Designing a minibinder against an Enterobacteriaceae metal-binding protein

The starting design is an 80-residue minibinder that lays a set of strands and a helix against a largely helical target. The target is a metal-binding protein from Enterobacteriaceae, or possibly one domain of it.

Target sequence: MKTGPLNESELEWLDDILTKYNTDHAILDVAELDGLLTAVLSSPQEIEPEQWLVAVWGGADYVPRWASEKEMTRFMNLAFSTYGRYRRASERIPGAV

Starting binder sequence: MNITIVKLSKNIYLVKLDLLGGLYDAKNKTIIGVFASRRLKRKYSIDEAIKIIAEYLGVDVENVKEVYERVKKLREYFKQ

In silico complex, binder last:
């Protein structure tokens, strides 16, 4: 499991993946993904990773047919690493609970 | 305009309007998050996009602006 902030190469790779599998319904770049994760963590109802991961693509019907398992796994690892880091940071904000 | 709606929990939905997205709380009828693609500036000003999503959801424009700025500050904090 990746720990720590994503570096520039990893962020660029995520941008490329979001472009590669782009549809009219999907998150378009890492700025939008970053905002989605931040908003999810601000929600008064807990949102499970399974749900916001599907939301990245705009719904279950638009989840990519991944070119390889390695490609899918790297996307998941980078997205979860970012989410976990933001979640830990959110626990330090007064009133976060 | 392309509209995408994804259920995230019992009452929380992603509502995406082109390059601007928001998390909508259908129980309380409030917006709880607003965020944008980096490409938004090529199509709309932020103020225009906020008005569009506020009109679509039937929420106050000033509340959408406040939520947009709050999410923006949280993103900066999370990136530290």
């Amino acid at each position: 499991m990746k720990t720590g902030p994503l570096n520039e190469s990893e962020l660029e790779w995520l941008d490329d993946i979001l472009t590669k599998y782009n549809t009219d319904h999907a998150i378009l770049d890492v700025a939008e993904l970053d905002g989605l994760l931040t908003a999810v963590l601000s929600s008064p109802q807990e949102i499970e990773p399974e749900q916001w991961l599907v939301a990245v693509w705009g719904g279950a019907d638009y989840v990519p047919r991944w070119a390889s398992e390695k490609e899918m796994t790297r996307f998941m690892n980078l997205a979860f690493s970012t989410y976990g880091r933001y979640r830990r940071a959110s626990e330090r904000i007064p009133g976060a609970v | 305009m392309n509209i995408t709606i994804v259920k995230l929990s019992k009452n929380i939905y992603l509502v995406k309007l082109d390059l601007l997205g928001g998390l909508y709380d259908a129980k309380n009828k409030t917006i709880i998050g607003v965020f944008a693609s980096r490409r938004l500036k090529r199509k709309y000003s932020i103020d225009e996009a906020i008005k569009i999503i506020a009109e679509y959801l039937g929420v106050d424009v000033e509340n959408v602006k406040e939520v947009y700025e709050r999410v923006k500050k949280l993103r900066e904090y999370f990136k530290q």

Every complex described here is a computed model, and every binding outcome is a prediction drawn from such models, with nothing measured.

Binder F35 and L23, on neighboring strands, cover the target's helical stretch from E32 to V40. The binder's first two strands and the loop between them reach target H25, Q45, I47 and A55, and binder K16 forms a salt bridge with target E32. The binder's third helix lies across target D34, T38 and Y86, with both R75 and K79 pairing with D34. Each design below carries one new change and is compared with the working design, the best so far, which at first is the starting sequence.

The first change, G21S, is expected to enhance affinity. Glycine at this position in the binder's third strand has no lasting contact with the target, whereas serine donates a hydrogen bond to target E32. A small hydroxyl suits a nearby carboxylate, and serine also generally favors a strand more than glycine does. Either effect could outweigh the contact lost between binder L14 and target A55. S21 enters the working design.

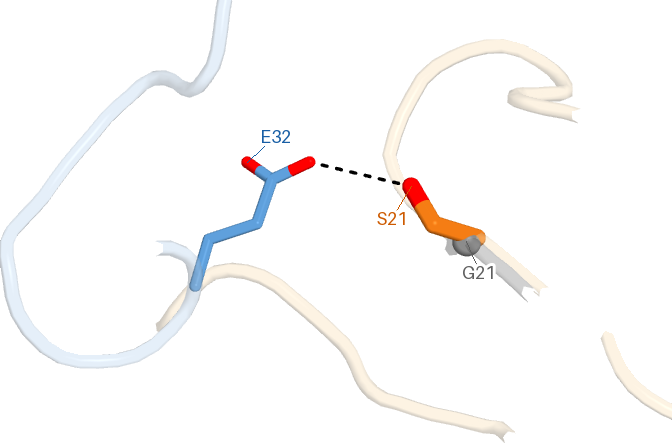
G21S is shown with target E32, with the old side chain in gray, the new one in orange and target residues in blue. These views use one predicted model apiece and draw its polar contacts as dashes; the discussion ignores those that don't recur across predictions.

A36L, in the binder's fourth strand, is expected to reduce affinity. Alanine only grazes target A31 and E32, and the larger leucine merely grazes E32. Binder Y77 gains a backbone hydrogen bond to target A89, but binder N11 loses target Q45 and binder I12 loses target I47. The extra bulk may shift the binder without adding useful surface. Alanine stays.

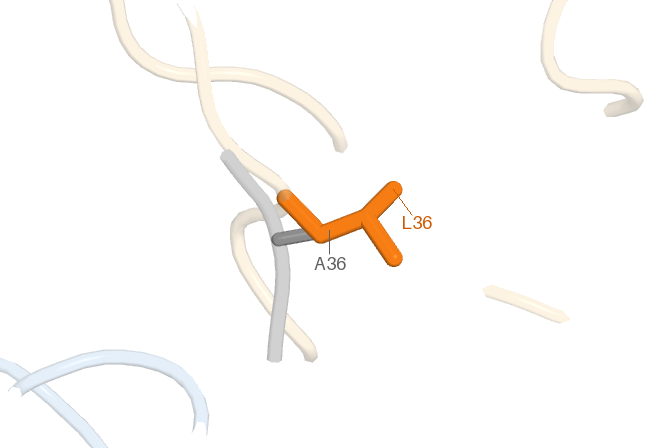
The close-up of A36L has no target residue near enough to be drawn.

With K16I, predicted affinity falls sharply. From the binder's second strand, lysine lies against target H25 and pairs its charge with target E32. Isoleucine cannot form that salt bridge and only brushes target H25 and A55. Binder N11 and I12 also lose contacts, and gains at binder V6, L8 and L14 apparently do not compensate. The change is dropped.

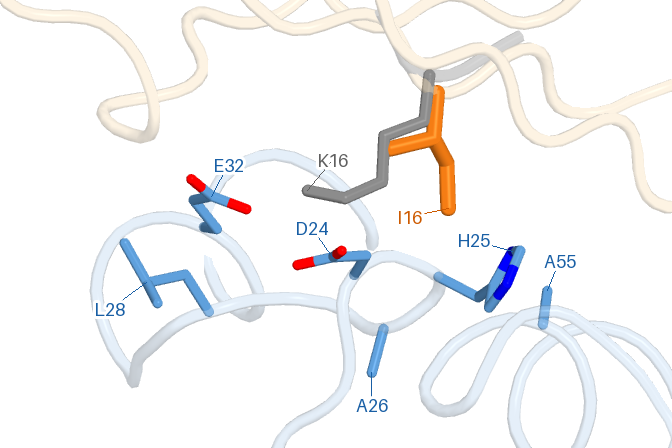
K16I is shown with target D24, H25, A26, L28, E32 and A55.

L23F is expected to leave affinity about the same. Leucine in the binder's third strand rests on target A39 and V40. Phenylalanine keeps both and extends to target I47, but binder I12 gives up its own contact with I47. One nonpolar contact seems simply to replace another, and the working design keeps leucine.

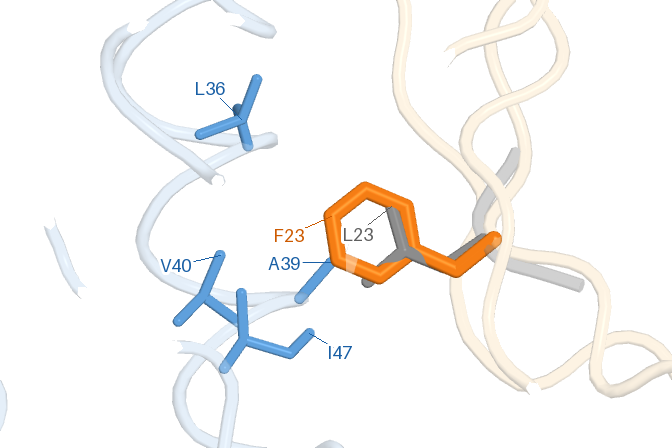
L23F is shown with target L36, A39, V40 and I47.

K16S brings a large expected reduction in affinity. The short serine makes no steady contact, so the link to target H25 and the salt bridge to target E32 both disappear. Binder S9 and N11 also release target Q45. Since neither a nonpolar nor a small polar residue replaces K16, its reach and positive charge are probably what matter. Lysine is retained.

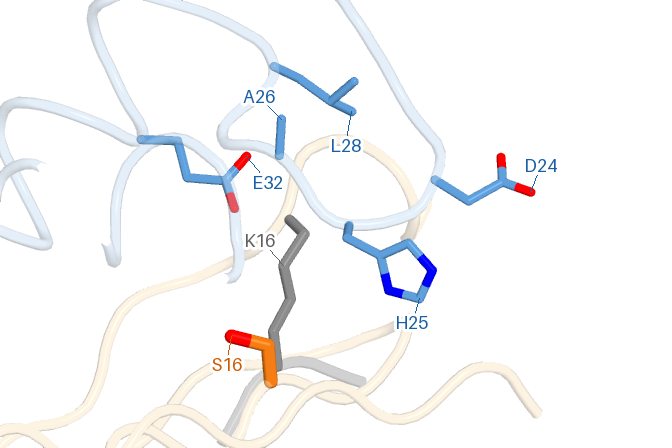
K16S is shown with target D24, H25, A26, L28 and E32.

Making D25N in the binder's third strand is expected to reduce affinity. Aspartate sits at the fringe of the interface, just brushing target P44, and the neutral asparagine brushes target Q45 instead. Binder V71 and L74 gain contacts with target A39 and S42, while binder S9 and N11 lose their hydrogen bonds to Q45. Any cost seems indirect, since residue 25 itself touches so little. The change is set aside.

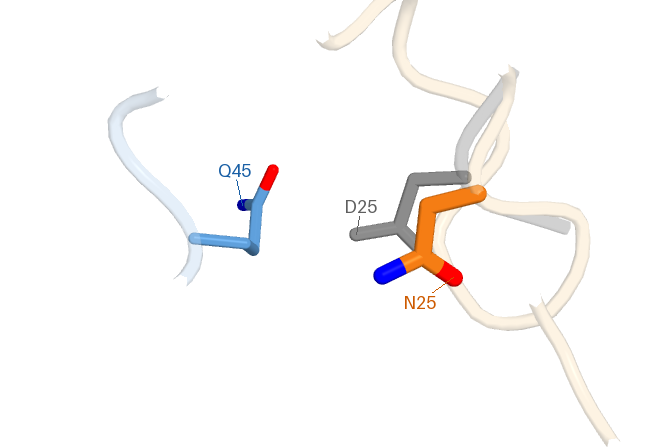
D25N is shown with target Q45, with the old binder laid onto the new pose.

For K10Q, the prediction is essentially unchanged affinity. Both lysine and glutamine make only glancing contact with target Q45 from this binder loop. Although its neighbors hydrogen-bond to the target, position 10 appears to contribute little, with or without a charge. The working design keeps K10.

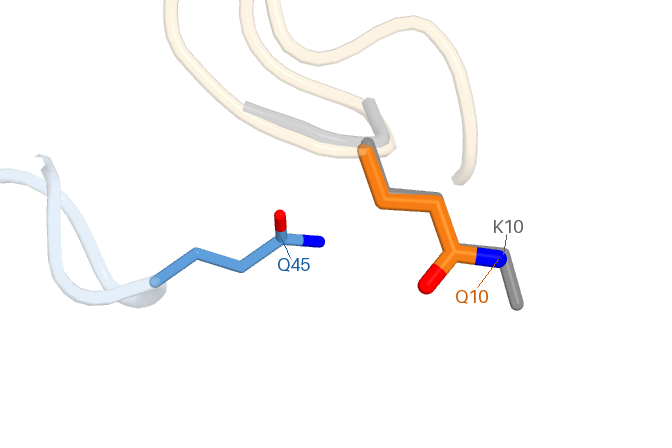
K10Q is shown with target Q45.

Affinity is expected to drop with F35H. Phenylalanine in the binder's fourth strand lies across target E32, G35, L36 and A39. Histidine loses A39 but adds hydrogen bonds to the backbone of target G35 and L36, and binder L8 and L14 gain contacts too. Target G35, having no side chain, leaves a flat patch on its helix, and a broad nonpolar ring probably covers it better than a smaller polar one. Extra hydrogen bonds need not improve a design, and F35 stays.

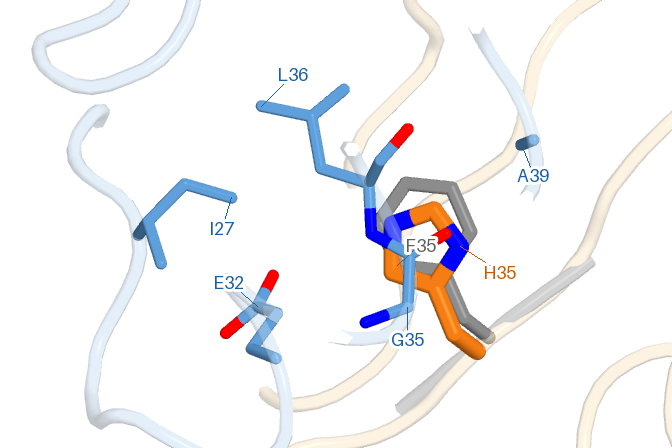
F35H is shown with target I27, E32, G35, L36 and A39.

K79P, near the end of the binder's third helix, is also expected to reduce affinity. Lysine forms a salt bridge with target D34, whereas proline holds no steady contact and tends to disturb helices. Binder R39 picks up a salt bridge to target D15 and a backbone hydrogen bond to target D29, apparently too little to make up the loss. Proline is not adopted.

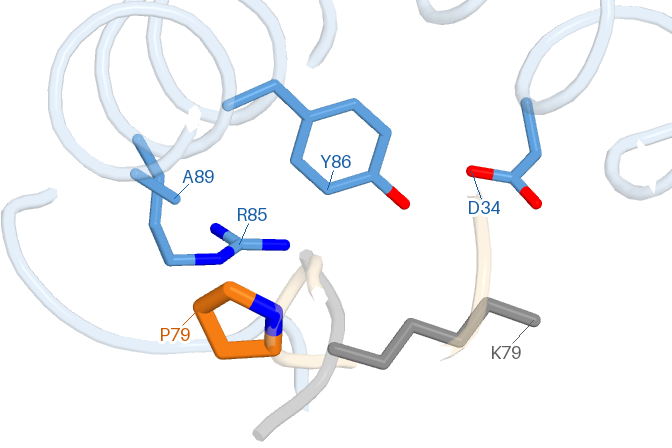
K79P is shown with target D34, R85, Y86 and A89.

The design carrying F35I has lower predicted affinity. Isoleucine touches the same target residues as phenylalanine, E32, G35, L36 and A39, but binder S21 loses its hydrogen bond to target E32 and binder N11 lets go of target Q45. A branched side chain may seat the strands differently from a flat ring. Together with the histidine result, this suggests that both shape and nonpolar character count here. Phenylalanine remains.

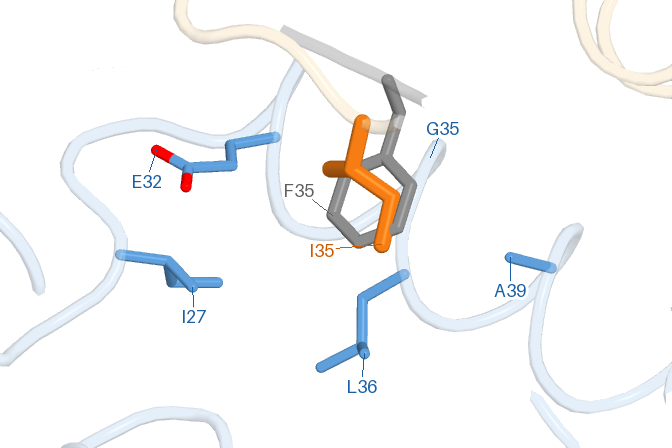
F35I is shown with target I27, E32, G35, L36 and A39.

R75L is expected to enhance affinity. Arginine in the binder's third helix lies against target D34, G35 and T38 and forms a salt bridge with D34. Leucine gives up that bridge but stays against D34 and reaches target Y86. Binder K79 now meets Y86 as well, while still pairing with D34. A plausible reading is that K79 already satisfies the acid, leaving position 75 more useful as nonpolar cover for the tyrosine. L75 joins S21 in the working design.

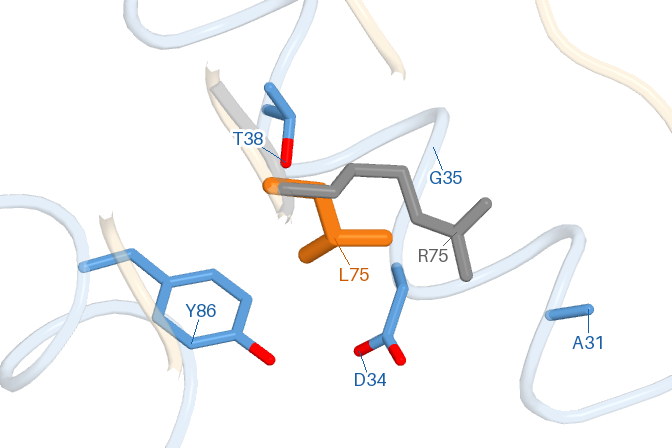
R75L is shown with target A31, D34, G35, T38 and Y86.

Little difference in affinity is expected from L23M. Methionine covers target A39 and V40 just as leucine does. Elsewhere, binder I32 gains contact with target P44 and binder K16 loses contact with target H25. As with phenylalanine, the site seems to accept another sizable nonpolar side chain without rewarding it. Leucine is kept.

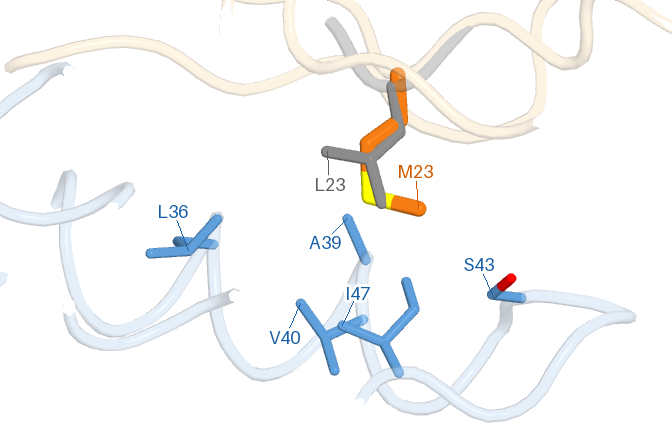
L23M is shown with target L36, A39, V40, S43 and I47.

L19M leaves predicted affinity roughly where it is. Leucine in this binder loop leans on target L28, while methionine only skims target L28 and E32. The looser contact has no clear cost, which suggests that it is a minor part of the interface. The working design stays as it is.

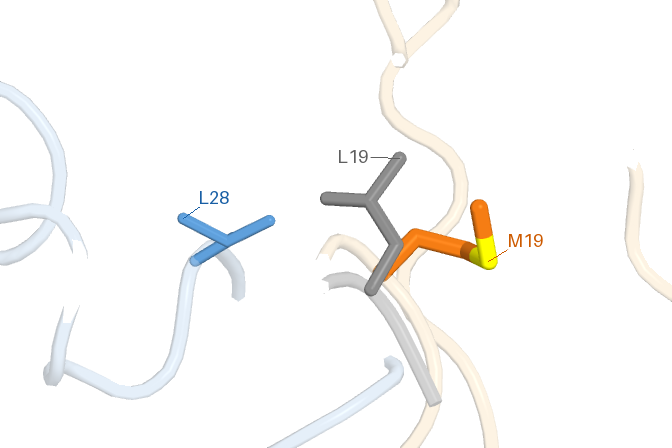
L19M is shown with target L28.

K79V is expected to reduce affinity greatly. In the working design, lysine both pairs with target D34 and rests against target Y86. Valine only grazes target R85 and Y86, and binder L75 loses Y86 too, while binder V6 gains target G59. Like proline, valine removes the charge and suits a helix poorly. The penalty may be larger now because R75 is no longer there to pair with D34, though these designs do not isolate that effect. K79 stays.

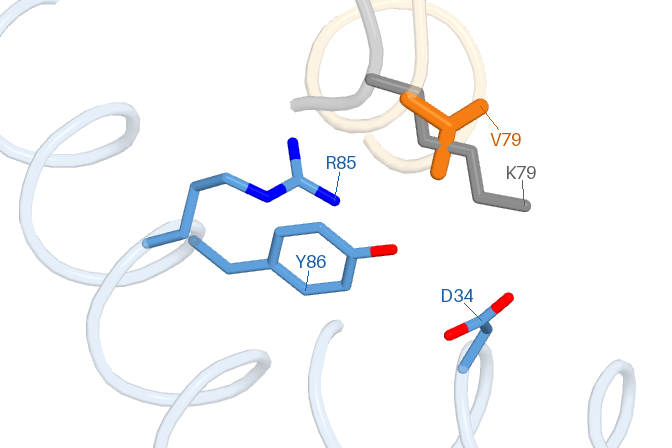
K79V is shown with target D34, R85 and Y86.

With V71T, affinity is expected to rise. Valine and threonine are similar in shape, and both sit against target T38 from the binder's third helix. The new hydroxyl shows no hydrogen bond to the target, so the local contacts do not explain the gain. Binder F78 gains target L41 and binder I32 gains target P44, which may reflect slightly closer seating. T71 is carried forward.

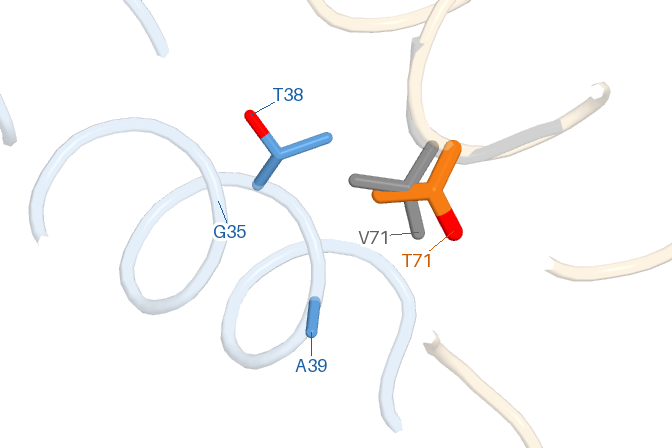
V71T is shown with target G35, T38 and A39.

D25N, made on this updated working design, is expected to have little effect on affinity. Again a faint contact with target P44 gives way to one with target Q45. Binder L8 gains target A55, while binder T4 and K16 loosen from target H25 and binder N11 loosens from Q45. The earlier penalty does not recur, so the effect may depend on the surrounding sequence, but neither design favors asparagine. Aspartate is kept.

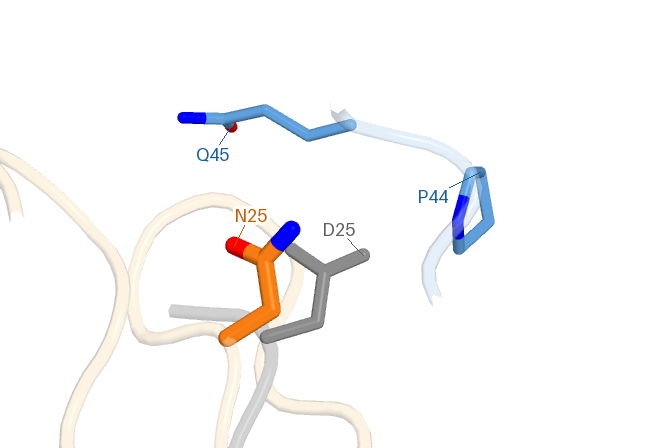
D25N is shown with target P44 and Q45.

The best design overall carries G21S, V71T and R75L. Its predicted affinity is far higher than that of the starting design, and its interface is modeled with confidence.

Final binder sequence: MNITIVKLSKNIYLVKLDLLSGLYDAKNKTIIGVFASRRLKRKYSIDEAIKIIAEYLGVDVENVKEVYERTKKLLEYFKQ

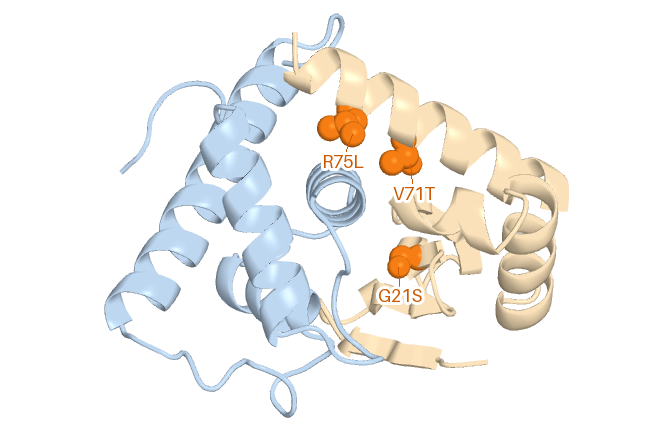
The whole final complex is shown with the target in pale blue, the binder in pale orange and the side chains that differ from the start as orange spheres.

For this target, the predictions favor a nonpolar center flanked by well-placed partners for its acidic residues. Target E32 is best served by a long, positive side chain at binder position 16 and a small hydrogen-bond donor at 21. The flat patch around target G35, L36 and A39 prefers phenylalanine at binder position 35, while target A39 and V40 accept leucine, methionine or phenylalanine at 23. Along the binder's third helix, the favored arrangement is lysine at 79 for target D34, leucine at 75 against target Y86, and threonine at 71 beside target T38. Binder F78 also spans this region, although it is never varied.

The same predictions argue against removing the lysines at binder positions 16 and 79, replacing the ring at 35 with histidine or isoleucine, or enlarging alanine 36 to leucine. The changes tried at binder positions 10, 19 and 25 offer no gain. The hydrogen bonds from binder S9 and N11 to target Q45 also look worth preserving, since one or both vanish in several designs with lower predicted affinity, though that is an association and not a demonstrated cause.